Nanobody variants against a RelE/ParE family toxin

The target was a RelE/ParE family toxin of a type II toxin-antitoxin system from Gammaproteobacteria, possibly a single domain of the full protein.

Target sequence: MKTVVETENFEKKSNKIWTESEKEDFITWIAVRYKDGDVISGAQGVRKVRWRQGHSGKSGGVRVIYFNYLDDGEVWLLDIYPKNQQDNIKPTDAKKLKGDAK

Starting nanobody sequence: QVQLVESGGGLVQAGGSLRLSCAASGFTISTYATHWYRQAPGKEREWVAAIFPVGDRTHYADSVKGRFTISRDNAKNTVYLQMNSLKPEDTAVYYCNVKRYLGGGEILSYWGQGTQVTVSS

Modelled complex:
Amino acid sequence: MKTVVETENFEKKSNKIWTESEKEDFITWIAVRYKDGDVISGAQGVRKVRWRQGHSGKSGGVRVIYFNYLDDGEVWLLDIYPKNQQDNIKPTDAKKLKGDAK
Amino acid sequence: QVQLVESGGGLVQAGGSLRLSCAASGFTISTYATHWYRQAPGKEREWVAAIFPVGDRTHYADSVKGRFTISRDNAKNTVYLQMNSLKPEDTAVYYCNVKRYLGGGEILSYWGQGTQVTVSS
Repeated sequence: MKTVVETENFEKKSNKIWTESEKEDFITWIAVRYKDGDVISGAQGVRKVRWRQGHSGKSGGVRVIYFNYLDDGEVWLLDIYPKNQQDNIKPTDAKKLKGDAK
Repeated sequence: QVQLVESGGGLVQAGGSLRLSCAASGFTISTYATHWYRQAPGKEREWVAAIFPVGDRTHYADSVKGRFTISRDNAKNTVYLQMNSLKPEDTAVYYCNVKRYLGGGEILSYWGQGTQVTVSS
């Protein structure tokens, strides 16, 4: 089982987007399914995954940016944003989030 | 005391159906993420499906999508795995697992004892 680490950036942004229960649903899922997210080309293994809560059928859902550190057994949650507020993250920004986090 | 008990396993012919139950006692299963795993002899344990508290959201492994359905009955404190169109490769011990995030990177995880499913050709 992977340890899930919230970065300060992720914690601050997720608290504005999710209830504690919604965050718990995602964290218990990503701890097991960390390989399901798409690798962001050019971002040194940083991944993105889309997460939707039940009936969020409008432009609902979020994207979570994360990285799996194989040597530490850790999944680091780097960023989160509602899909309707931001288009695809730039690979250079994703790489910077990883570098700033660890 | 906290317990998870799987049941409903058995021998079934290919193309048949089984419904597995994961009955919880000592806690409220609807507040936990519930996962089904399976392990065939000589293989690593494989994730199968999950149901989550918020919105009863479900997820499935590609190998079972369209054939298996996970559901929860809150009144019976039980999660089910309906398995249809069973194939010999579905033969395994099926395990129920519940998870809850405690914060600070800590995830609580409890396992049942498992129930054997055998699919004959």

The site centered on the target's helical residues from Ser21 to Arg33, including acidic Glu24 and Asp25 and hydrophobic Trp29 and Val32. Beside them lay the N-terminal residues Met1 to Glu6, along with Trp51 on a strand and Gln53 in a loop. Numbering is sequential along each chain and follows no antibody scheme.

All structures and effects here came from computation, and none was measured experimentally. Each variant was built on and compared with the incumbent, the best design up to that point, beginning with the starting nanobody.

R57D+I107Q was computed to be strongly unfavorable. The binder's Arg57, in CDR2, had rested on target Trp51 and hydrogen-bonded to the backbone of Arg52, while Ile107 in CDR3 had touched target Met1. The variant had no reliable pose. Reversing a charge and making a hydrophobic contact polar could each have contributed.

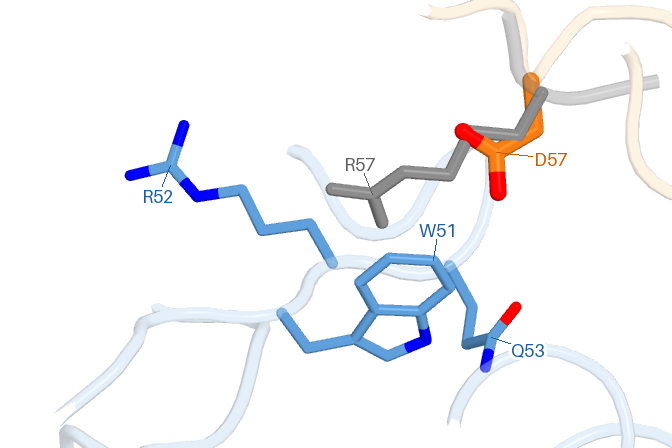
R57D laid onto the earlier pose near target Trp51, Arg52 and Gln53, with the old side chain gray, the new one orange and target residues blue. Dashes in these pictures mark polar contacts in a single prediction; the text goes by what most predictions agree on, which may be fewer bonds.

K99R+E106D, though chemically conservative, was also computed to be highly unfavorable. In CDR3, Lys99 had lain against target Thr28 and Val32, and Glu106 had made no lasting contact. A bulkier guanidinium group may suit that patch poorly, but no dependable pose emerged to show it.

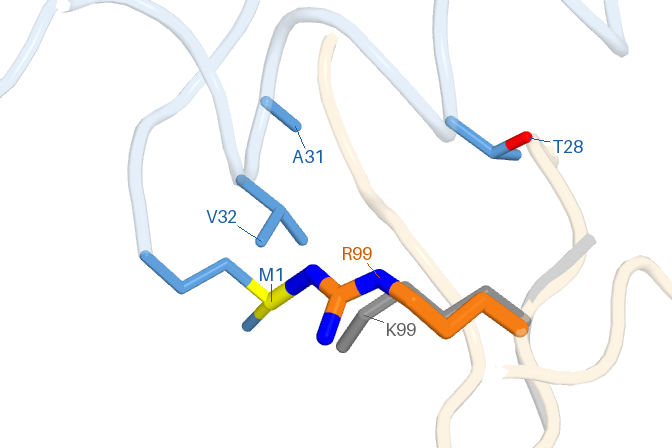
K99R with target Met1, Thr28, Ala31 and Val32.

K99T+G105Q was computed to be unfavorable. Threonine only grazed target Met1 and Thr28, apparently too short to replace the lysine's packing, and Gln105 brushed Thr3 where glycine had brushed Thr3 and Val4. The binder's Tyr101 lost its hydrogen bonds to target Glu6 and Glu24 and its packing on Glu24. Its new contacts with Thr28 and Ala31, and a backbone hydrogen bond from binder Gly104 to target Val4, evidently did not compensate.

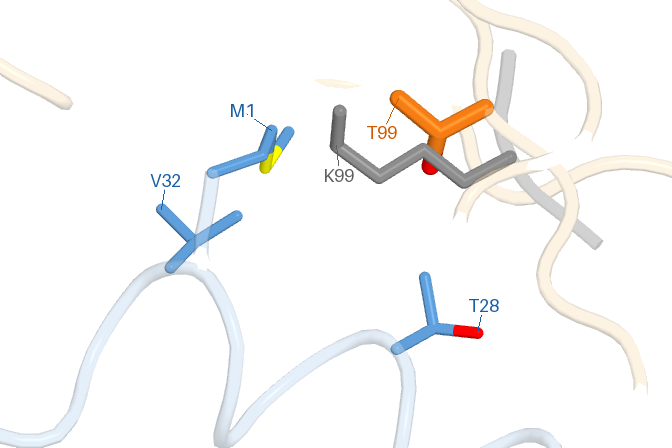
K99T with target Met1, Thr28 and Val32.

For F52L+Y101R, the computed effect was sharply unfavorable. Phe52 in CDR2 had contacted target Asp25, Trp29 and Trp51, while Tyr101 had hydrogen-bonded to Glu6 and Glu24 and lain against Glu24 and Ile27. Both rings were removed together, and no pose could be trusted, so the blame could not be divided.

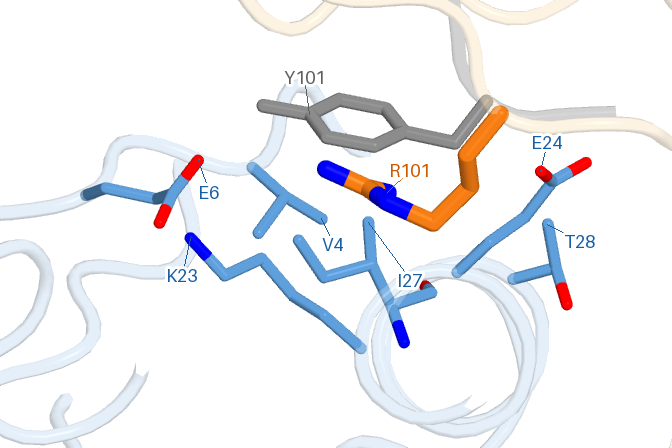
Y101R laid onto the earlier pose near target Glu6, Glu24, Ile27 and Thr28.

F52K+H59G proved very unfavorable in the computation. The binder's Phe52 and His59, both in CDR2, had covered target Trp29 and Trp51. A charged lysine and a glycine with no side chain would probably cover those indoles poorly, and the complex could not be modelled with confidence.

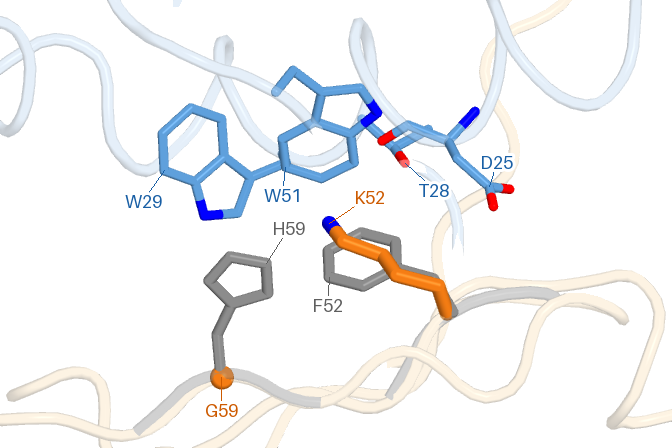
F52K+H59G laid onto the earlier pose near target Asp25, Thr28, Trp29 and Trp51.

H35Q+R57H was computed to be markedly unfavorable. His35 in CDR1 had only skimmed target Thr28 and Val32, and histidine at 57 lacked the reach of the arginine that had bonded to the target backbone. With no credible pose, the cause stayed open.

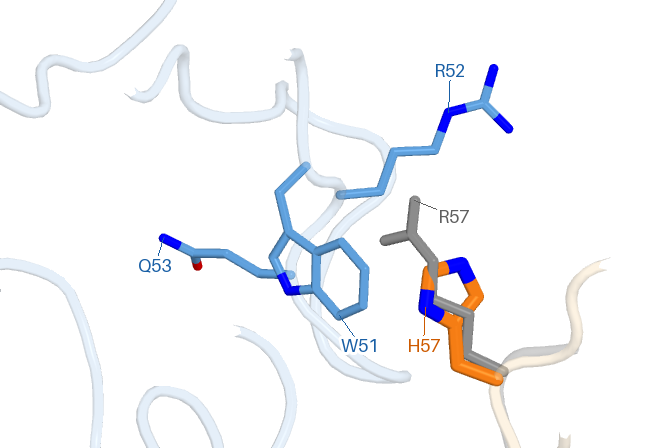
R57H with target Trp51, Arg52 and Gln53.

The computation found V54H+R100W strongly unfavorable. Val54 in CDR2 had nestled against target Ser21, Glu22 and Asp25, with a backbone hydrogen bond to Asp25, and Arg100 in CDR3 had formed a salt bridge with Glu24. Crowding at the helix or the lost charge might explain why no firm pose was found.

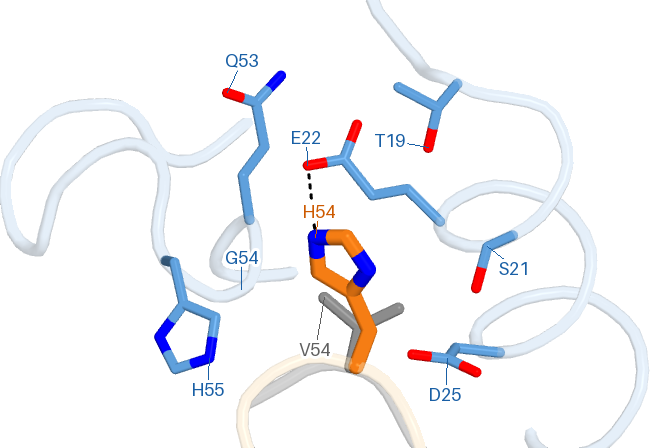
V54H with target Ser21, Glu22, Asp25 and Gln53.

F52L+G105Y was computed to be heavily unfavorable. It trimmed the binder's side chain over target Trp29 and Trp51 and put a large ring where glycine had sat close to Thr3 and Val4. The pose was too uncertain to separate these effects.

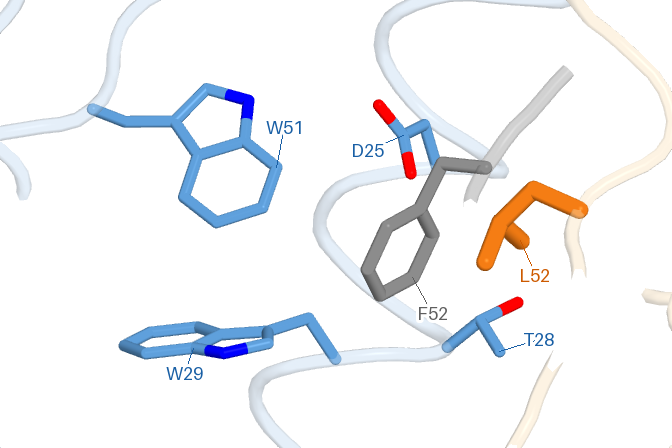
F52L with target Asp25, Thr28, Trp29 and Trp51.

With H35E+R100F, the computed result was very unfavorable. The edits put a carboxylate near target Thr28 and Val32 and removed the binder's salt bridge to Glu24. Making the binder more negative opposite an acidic helix was a plausible cost, although no reliable pose supported that inference.

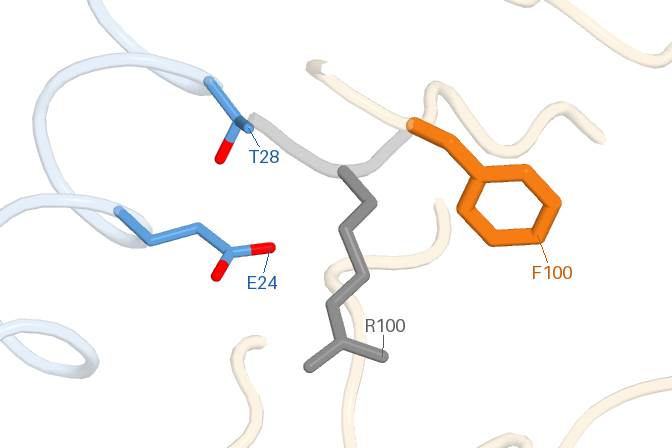
R100F laid onto the earlier pose near target Glu24 and Thr28.

P53K+R57S was computed to be favorable and became the incumbent. Pro53 in CDR2 had scarcely reached target Asp25, whereas Lys53 lay against it, hydrogen-bonded to it through the backbone and formed a salt bridge with Glu24. Ser57 gave up the arginine's contacts with target Trp51 and Arg52 but touched and hydrogen-bonded to Gln53. The binder's framework Trp47 and Lys99 lost their packing on Val32, and Arg100 lost its packing on Glu24. The new polar contacts probably outweighed these losses, though neither edit was tested alone.

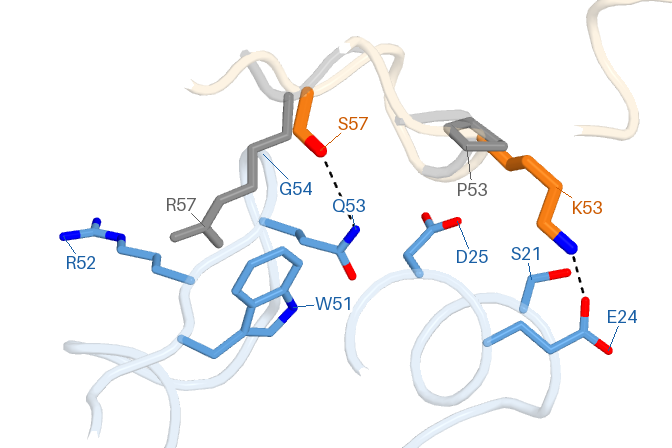
P53K+R57S with target Glu24, Asp25, Trp51, Arg52 and Gln53.

F52W+G105Y, made on this new incumbent, was computed to be strongly unfavorable. It enlarged the binder's ring facing target Asp25, Trp29 and Trp51 and again placed tyrosine beside Thr3 and Val4. No convincing pose resulted. Both variants carrying Tyr105 had now fared badly, which suggested a shared cause without proving one.

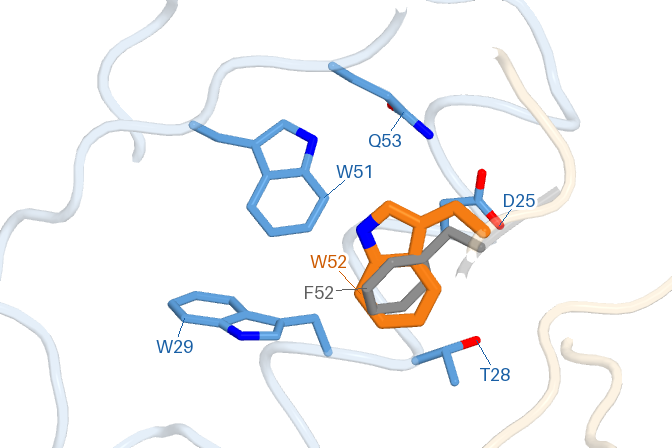
F52W with target Asp25, Thr28, Trp29, Trp51 and Gln53.

A33V+Y101E came out as highly unfavorable in the computation. Ala33 in CDR1 had lightly touched target Thr28, and Tyr101 had bonded to Glu6 while lying on Glu24 and Ile27. Glutamate would lose the ring's packing and face like charges, a likely reason for the lack of a dependable pose, although the larger valine may also have mattered.

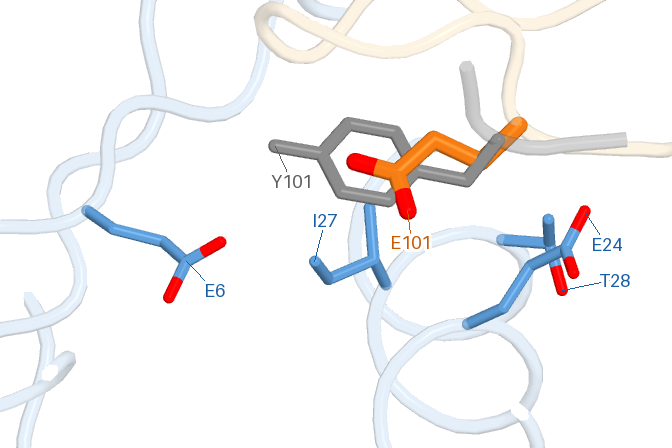
Y101E with target Glu6, Glu24, Ile27 and Thr28.

F52L+H59F was computed to be favorable and replaced the incumbent. Leu52 kept target Asp25 and Trp51 but let go of Trp29. Phe59 covered both tryptophans, where the incumbent's His59 had reached only Trp51, and the binder's His35, Trp47 and Lys99 all gained packing on target Val32. F52L had appeared in two poor variants, so its effect seemed to depend on its partners. Here Phe59 plausibly supplied the aromatic contact that leucine gave up.

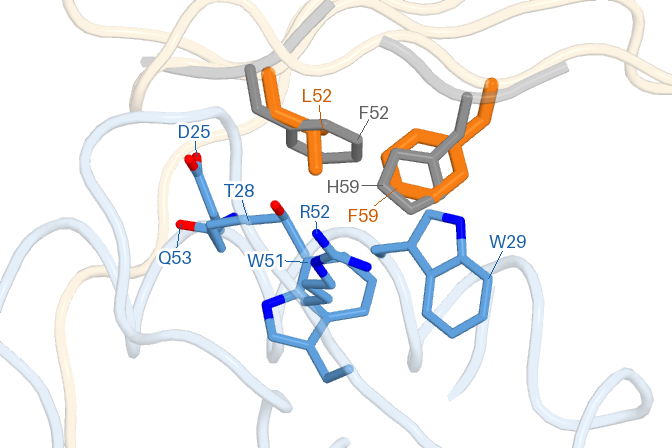
F52L+H59F with target Asp25, Thr28, Trp29 and Trp51.

The computed effect of H35M+K99L was favorable, and both edits were carried forward. Met35 took over the histidine's contact with target Val32. Leu99 retained the lysine's packing on Met1 and Thr28 but not Val32, and the binder's Trp47 gained target Trp29. Since the contacts changed little, the benefit may have come from placing nonpolar side chains on a largely nonpolar patch. That would fit the poor variants with Gln or Glu at 35 and Arg or Thr at 99.

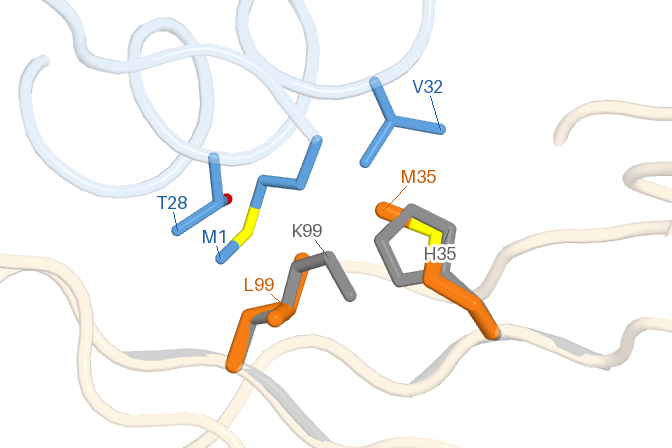
H35M+K99L with target Met1, Thr28 and Val32.

G55N+G105R was computed to be unfavorable. Gly55 in CDR2 had made no steady contact, and asparagine merely brushed target Gln53 and Gly54. Arg105 reached target Val5 where glycine had skimmed Thr3 and Val4, and the pose shifted. The binder's Leu52 gained Thr28 and Lys53 gained Ser21 and Glu24, but packing was lost between Trp47 and target Trp29, Lys53 and Asp25, and Ser57 and Gln53.

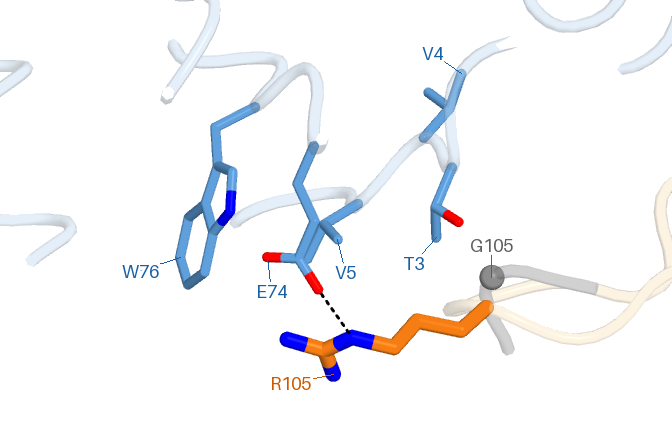
G105R with target Thr3, Val4, Val5, Glu74 and Trp76.

G105R+L108T was computed to be strongly unfavorable. Position 108 in CDR3 had no steady target contact as either leucine or threonine. Arg105 again met target Val5, and the pose moved with the same losses at Trp29, Asp25 and Gln53, despite new packing on Thr28 and Ser21. The repeated pattern implicated the shared arginine, though the contacts did not explain the larger penalty here.

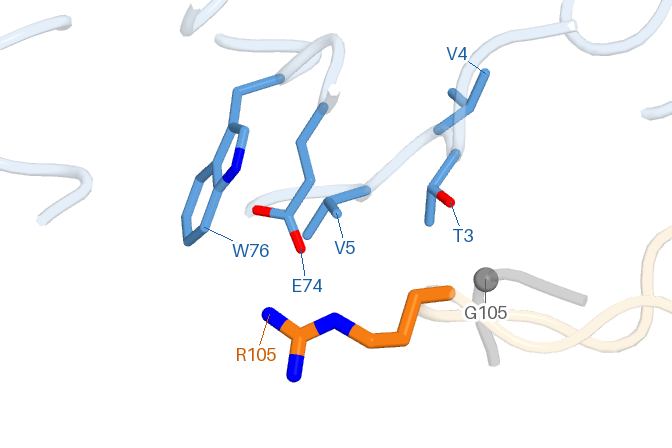
G105R in this variant, with target Thr3, Val4, Val5, Glu74 and Trp76.

The best design overall carried H35M+F52L+P53K+R57S+H59F+K99L. It was computed to be far more favorable than the start, with a confidently predicted interface.

Final nanobody sequence: QVQLVESGGGLVQAGGSLRLSCAASGFTISTYATMWYRQAPGKEREWVAAILKVGDSTFYADSVKGRFTISRDNAKNTVYLQMNSLKPEDTAVYYCNVLRYLGGGEILSYWGQGTQVTVSS

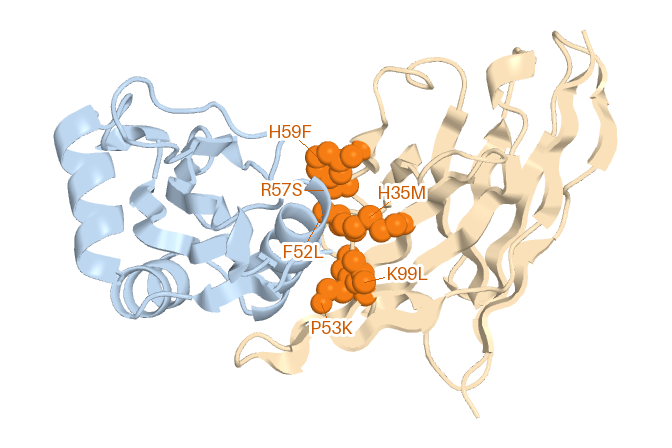
The final complex, with the target pale blue, the binder pale orange and side chains that differ from the start as orange spheres.

For this target, the predictions favored a nonpolar core on the binder: Phe59 over target Trp29 and Trp51, Leu52 beside it on Asp25 and Trp51, Trp47 on Trp29, Val32 and Arg33, Met35 on Val32, Leu99 on Met1 and Thr28, and Ile107 on Met1. At the acidic end of the helix, they favored a positive Lys53 toward Glu24 and a compact Val54, both with backbone hydrogen bonds to Asp25. A small Ser57 suited target Gln53, and Tyr101 provided a ring for Glu24 and Ile27 along with a hydrogen bond to Glu6.

The predictions argued against replacing the binder's Gly105 with larger residues, putting charges at 52 or 101, introducing polar side chains at 35 or 99, and adding acids near the target's Glu6, Glu24 and Asp25. Every edit was tried in a pair, so these preferences are better supported as combinations than as rules for single positions.